# Side-chain swaps in a nanobody against a MafI family immunity protein

The target was a MafI family immunity protein from Lelliottia aquatilis.

Target sequence: MNANYDKIEKKFGELINSLKEIFTQSELNEVIEFIKHNEFGLAFDTTIDIIIEESKIIDKDTFHLITNLCTAMELDLDNTSNKLSHHVH

Starting nanobody (numbered sequentially, not by an antibody scheme): QVQLVESGGGLVQAGGSLRLSCAASGITIIGFEMAWYRQDPGKQRALVARITFVGRTDYDDSVKGRFTISRDNAKNTVHLQMNSLKPEDTAVYYCNALDLSTDRNYWGQGTQVTVSS

All structures and binding outcomes here were computed, with no measurements behind them.

## 1. I30L

The predicted binding outcome for I30L, compared with the starting design, was a loss. I30, in the binder's CDR1, had rested against target K20, L28 and I32. With leucine there, the complex could not be modelled reliably, leaving no new contacts to inspect. The two side chains are equal in size but branch at different carbons, so shape probably mattered as well as hydrophobicity.

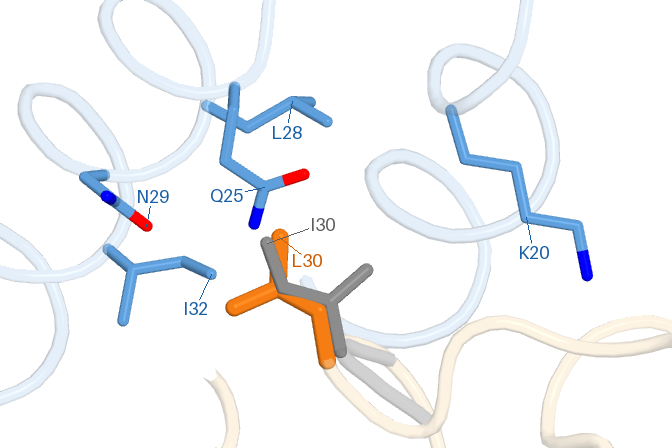
The I30L swap near target K20, L28 and I32, with the old side chain in gray, the new one in orange and target residues in blue. Each close-up shows one of several predicted models, with close polar atoms joined by dashes; the text follows the consensus of the predictions, so the two can differ.

## 2. V54G

V54G was predicted to be strongly affinity-reducing relative to the starting design. This CDR2 valine had lain against target I32, I35 and K36, and the glycine version gave no dependable binding geometry. Glycine removes the nonpolar side chain and makes the backbone more flexible, either of which could have loosened the fit against that helix.

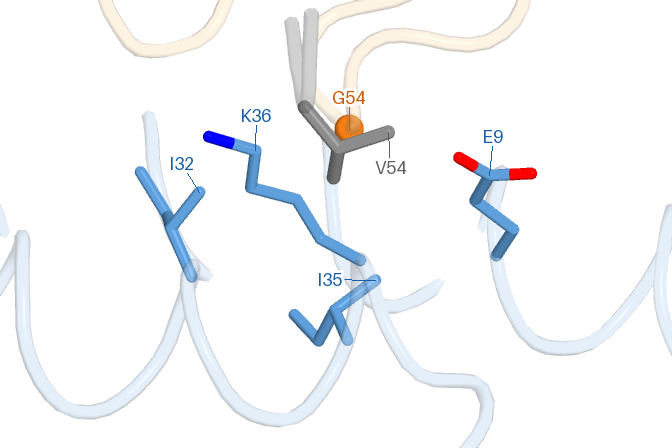
V54G beside target I32, I35 and K36.

## 3. L100R

The L100R variant showed essentially unchanged binding in the prediction, so the starting design stayed. L100, in CDR3, had covered target G13, whereas arginine only grazed target K10 and E14. Arginine might seem a natural partner for that glutamate, but no salt bridge appeared, and the neighboring lysine may have offset any attraction.

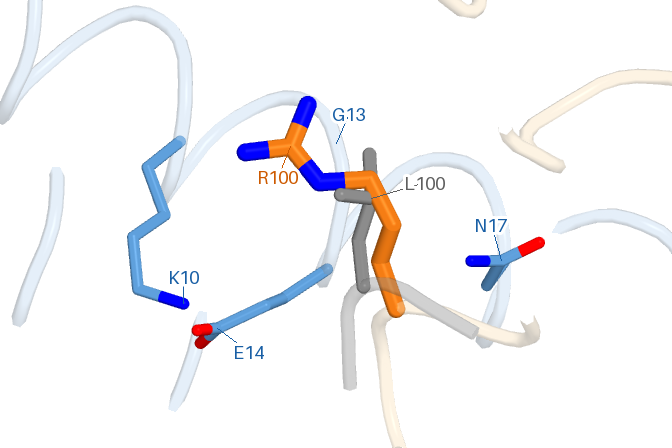
L100R with target K10, G13, E14 and N17.

## 4. T102G

The sequence containing T102G was predicted to bind the target more loosely than the starting design. T102, in CDR3, had made no consistent contact with the target, and the variant's placement was uncertain, so contacts did not explain the loss. One possibility is that the beta-branched threonine helped hold the loop in shape.

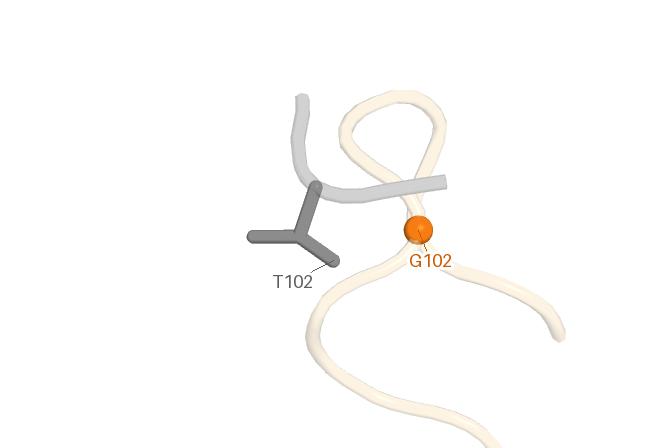
T102G, with no target residue near enough to be drawn.

## 5. F53L

Against the starting design, the computed outcome for F53L was a loss. The CDR2 phenylalanine had reached target E9, F12 and G13 on one helical stretch and I32 and I35 on another. The leucine variant yielded no trustworthy complex. Leucine is hydrophobic too, but it probably could not span that space as a broad, flat ring did.

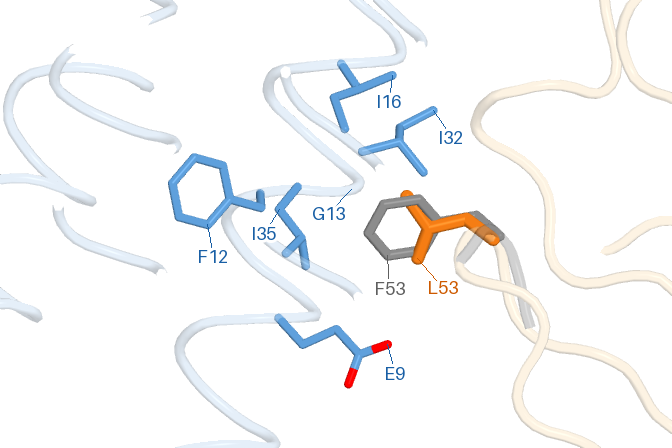
F53L among target E9, F12, G13, I16, I32 and I35.

## 6. D99R

The prediction for D99R was a large reduction in affinity from the starting design. D99, in CDR3, had only brushed target N17, and the arginine variant could not be placed with confidence. So faint a contact hardly explained the drop. A longer, positive side chain may have disturbed the loop or been repelled by nearby target K20.

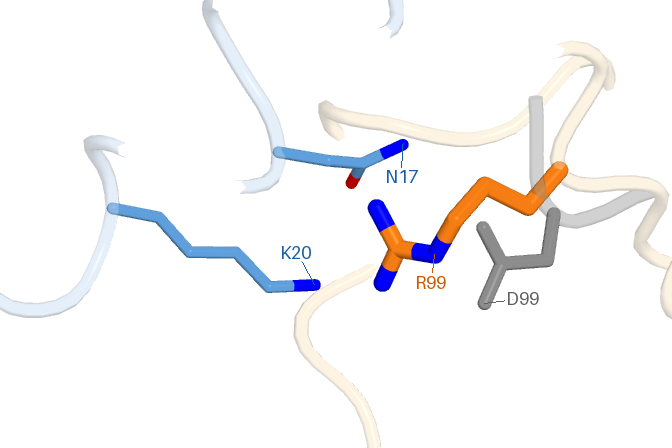
D99R laid onto the earlier design's pose, with target N17 and K20.

## 7. V54Q

The V54Q variant showed poorer predicted binding than the starting design. Valine's contacts with target I32, I35 and K36 had been a matter of close nonpolar fit, and no reliable arrangement emerged for the longer, polar glutamine. Together with the glycine result, this suggested that the site suited a compact hydrophobic side chain.

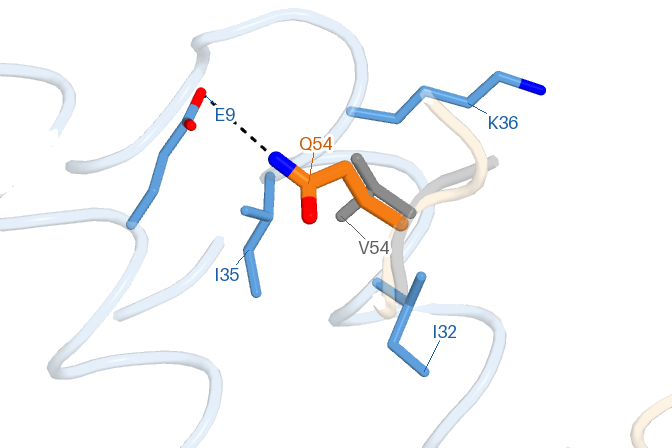
V54Q next to target I32, I35 and K36.

## 8. L100K

The sequence containing L100K was expected to bind about as tightly as the starting design and was not kept. Lysine gave up leucine's contact with target G13 without finding a stable partner, and binder I30 lost its contact with target K20. As with arginine, the result implied that leucine's contribution here was modest.

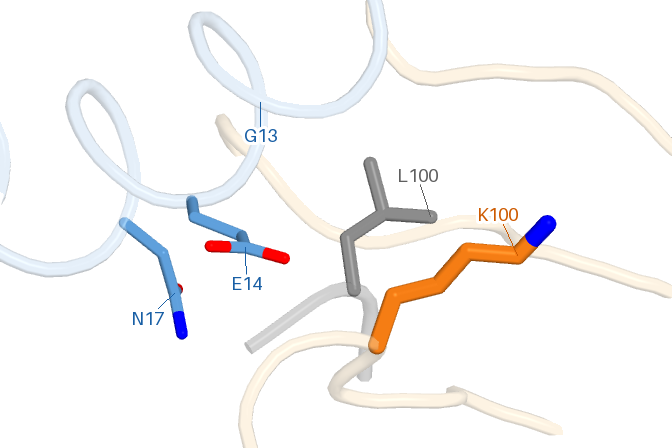
L100K near target G13, E14 and N17.

## 9. D103Y

The modelled binding outcome for D103Y was a wash, leaving the starting sequence as the best design so far. In CDR3, aspartate's salt bridge to target K10 gave way to a tyrosine that leaned against target E14 and hydrogen-bonded to it.

Elsewhere, target N17 gained a hydrogen bond from binder D99 and a contact from binder S101, while binder T28 and I30 no longer nestled against target K20. These gains and losses plausibly cancelled.

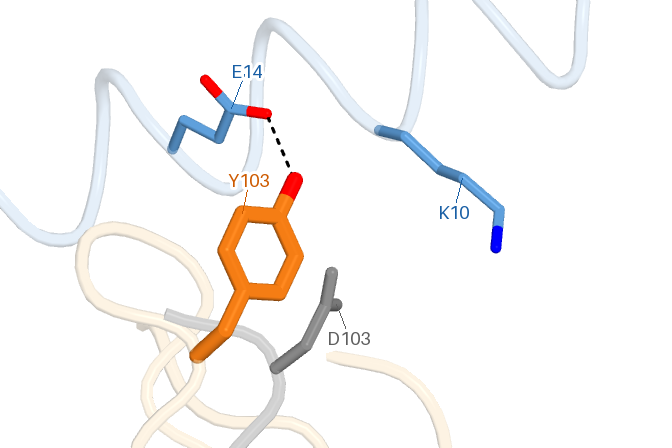
D103Y with target K10 and E14.

## 10. S101R

S101R was predicted to be affinity-enhancing and became the best design so far. The small CDR3 serine had only skimmed target E14 and N17, whereas arginine lay along target N17 and S18. Binder D99 also gained a hydrogen bond to target N17. In exchange, binder T28 and I30 lost their packing against target K20, and binder R56 lost its hydrogen bond to target N38.

The new arginine formed no salt bridge, so its reach may have counted for more than its charge.

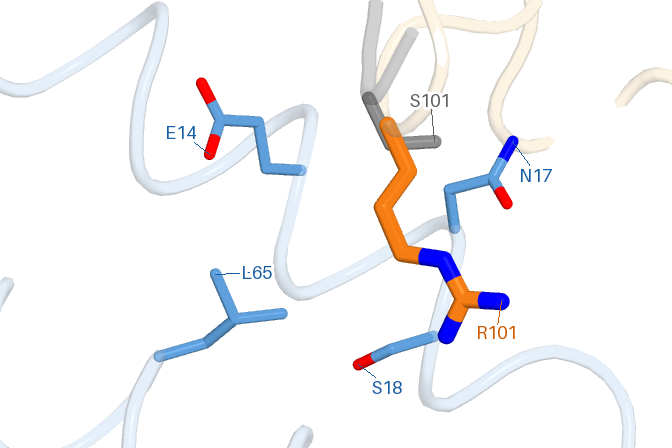
S101R facing target E14, N17, S18 and L65.

## 11. F32D

The F32D variant, built on S101R, showed far better predicted binding, and F32D+S101R was carried forward. The CDR1 phenylalanine had made only glancing contact with target N17 and K20. Aspartate formed a salt bridge with that lysine, and replacing an underused ring with a complementary charge was the likeliest source of the gain.

Target K20 also regained a backbone hydrogen bond from binder T28 and contact with binder I30. Target N17 lost its hydrogen bond to binder D99 and its contact with binder R101.

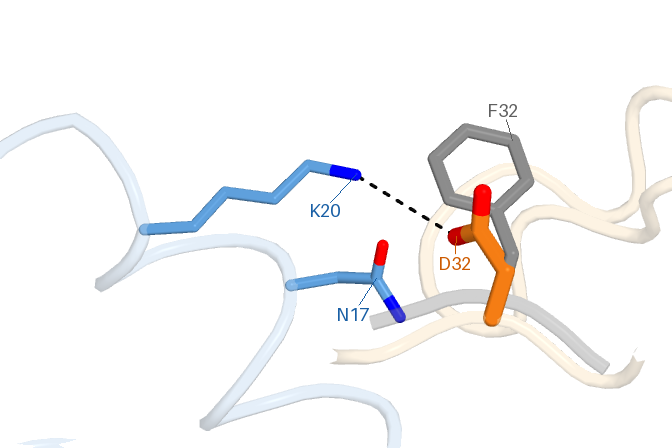
F32D beside target N17 and K20.

## 12. R101L

The sequence containing R101L was predicted to bind more tightly still, making F32D+S101L the best design so far. In the preceding design, arginine had rested on target E14 and S18. Leucine kept those contacts and added target N17 and L65, although binder I30 again lost touch with target K20. A branched, nonpolar side chain probably suited the hydrophobic target L65 better than arginine's charged tip did.

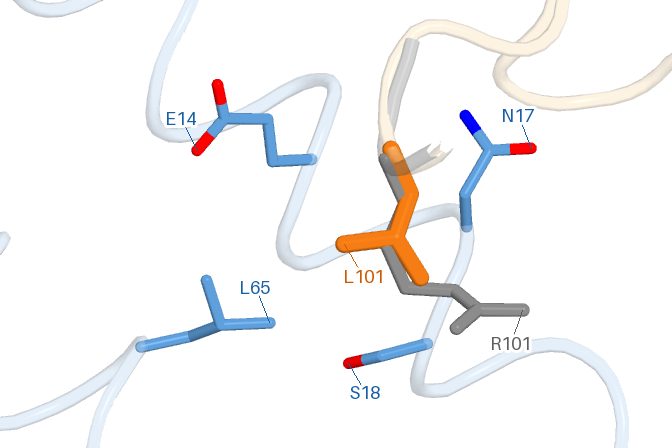
R101L with target E14, N17, S18 and L65.

## 13. F53A

Compared with F32D+S101L, the predicted outcome for F53A was a large loss. Where the ring had engaged target E9, F12, G13, I32 and I35, alanine scarcely reached I32. Binder V54 picked up contact with target I32, and binder R56 with target M1 and E9, but these apparently could not make up for the missing ring.

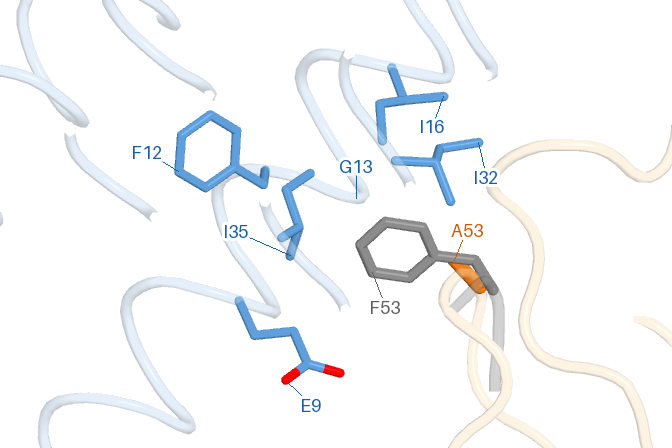
F53A among target E9, F12, G13, I16, I32 and I35.

## 14. F53L

F53L, this time made on F32D+S101L, was computed to be strongly affinity-reducing. Leucine retained contact with target E9 but lost F12, G13, I32 and I35. Leucine had now fallen short in both backgrounds, and alanine in this one, which pointed to a need for phenylalanine's size and shape.

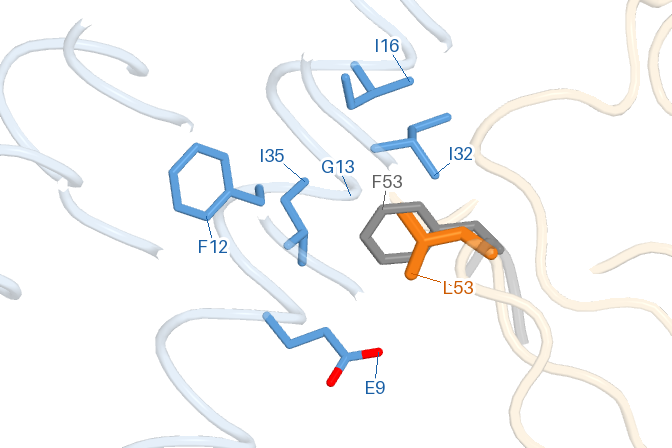
F53L in the later background, with target E9, F12, G13, I16, I32 and I35.

## 15. L101I

The L101I variant showed far poorer predicted binding than the best design so far. Isoleucine still met target E14, N17 and S18 but no longer reached L65, while binder I30 regained contact with target K20.

Branching closer to the backbone may have shortened the side chain's effective reach or strained CDR3. The missing contact was probably only part of the explanation, since arginine had also lacked it and had trailed leucine by less.

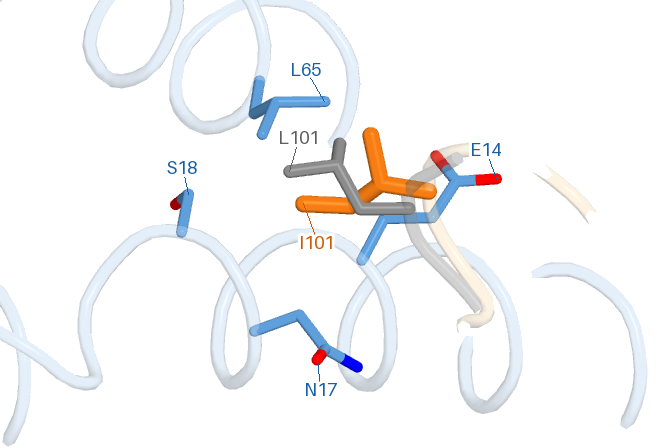
L101I facing target E14, N17, S18 and L65.

## 16. L100P

The sequence containing L100P was expected to bind more loosely than the best design so far. Leucine's contact with target G13 was replaced by a proline contact with target N17. Arginine and lysine had been tolerated here in the starting background, so proline's constraint on the CDR3 backbone was a likelier cause than the loss of leucine itself.

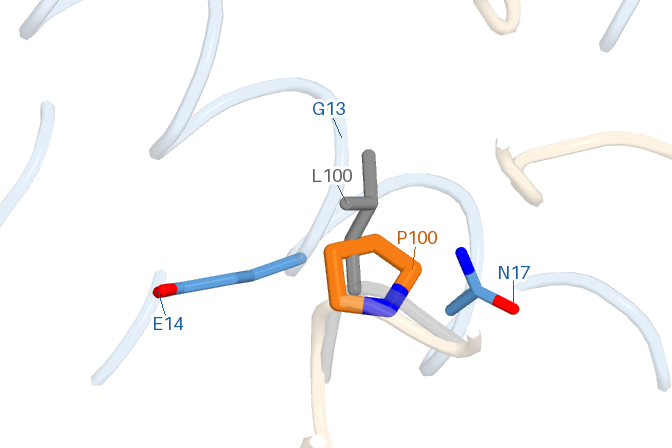
L100P near target G13, E14 and N17.

## 17. R56Y

The computed outcome for R56Y, against the best design so far, was a loss. The CDR2 arginine had formed a salt bridge with target E9 and a hydrogen bond to the backbone of target K36. Tyrosine kept such a hydrogen bond and also settled against K36, but it could not supply the salt bridge. The missing positive charge was the probable cost.

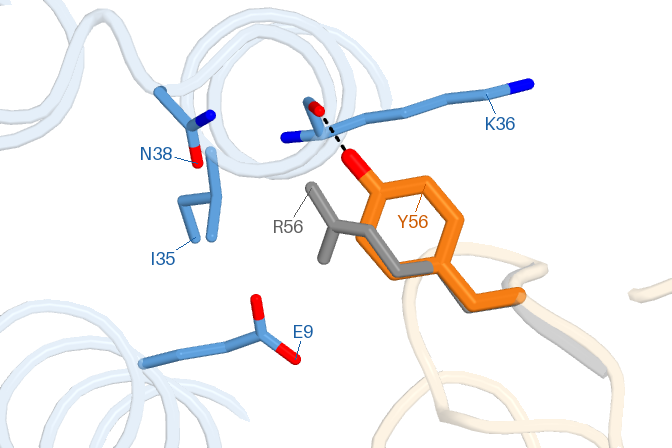
R56Y with target E9, I35, K36 and N38.

## 18. R56A

R56A was predicted to be affinity-reducing relative to the best design so far and was not kept. Alanine lost both the salt bridge to target E9 and the hydrogen bond to the target K36 backbone, and made no lasting contact in their place. Its shared feature with tyrosine was the absent charge pair, which supported the idea that this interaction mattered.

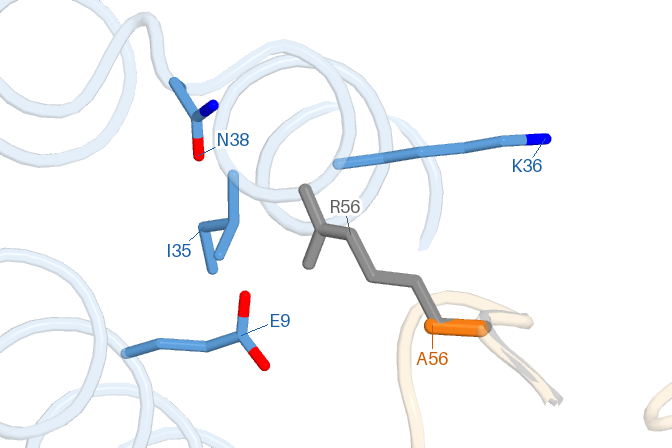
R56A beside target E9, I35, K36 and N38.

## The final design and what the predictions favor

The best design overall was F32D+S101L, with position 101 reaching leucine by way of arginine. It was predicted to bind far better than the starting design, and its interface was modelled with confidence.

Final sequence: QVQLVESGGGLVQAGGSLRLSCAASGITIIGDEMAWYRQDPGKQRALVARITFVGRTDYDDSVKGRFTISRDNAKNTVHLQMNSLKPEDTAVYYCNALDLLTDRNYWGQGTQVTVSS

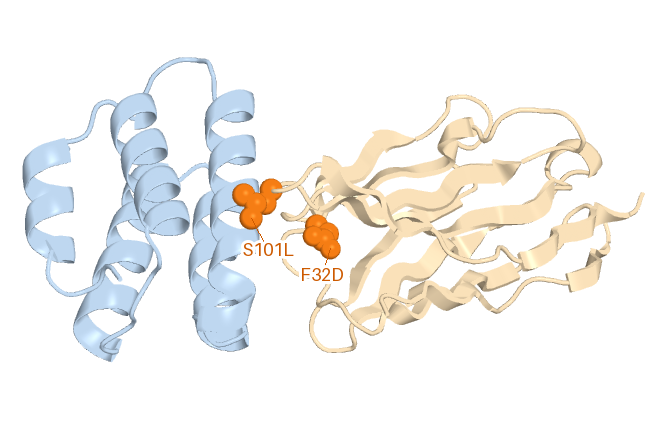
The whole final complex, with the target in pale blue, the binder in pale orange and the side chains that differ from the start as orange spheres.

In CDR1, the predictions favor an aspartate at 32 to pair with target K20, and isoleucine over leucine at 30 against target L28 and I32. The final model also had backbone hydrogen bonds from binder T28 and I30 to target K20, from binder G31 to target N17, and from binder framework residue N73 to target Q25.

In CDR2, they favor a large aromatic ring at 53, spanning target E9, F12, G13, I32 and I35. Beside it, they favor a compact hydrophobic valine at 54 against target I35 and K36, and a positively charged arginine at 56 opposite target E9.

In CDR3, they favor leucine at 101, lying across target E14, N17 and S18 and reaching L65. Binder positions 100 and 103 looked more forgiving, at least in the starting background, with 100 accepting arginine or lysine and 103 accepting tyrosine.

The predictions argue against shrinking binder F53, putting glycine or glutamine at 54, removing the charge at 56, or placing arginine at 99. They also disfavor proline at 100 and glycine at 102, which may alter the loop's shape. Even leucine and isoleucine were not interchangeable against this target, since exchanging them lowered predicted binding at both 30 and 101.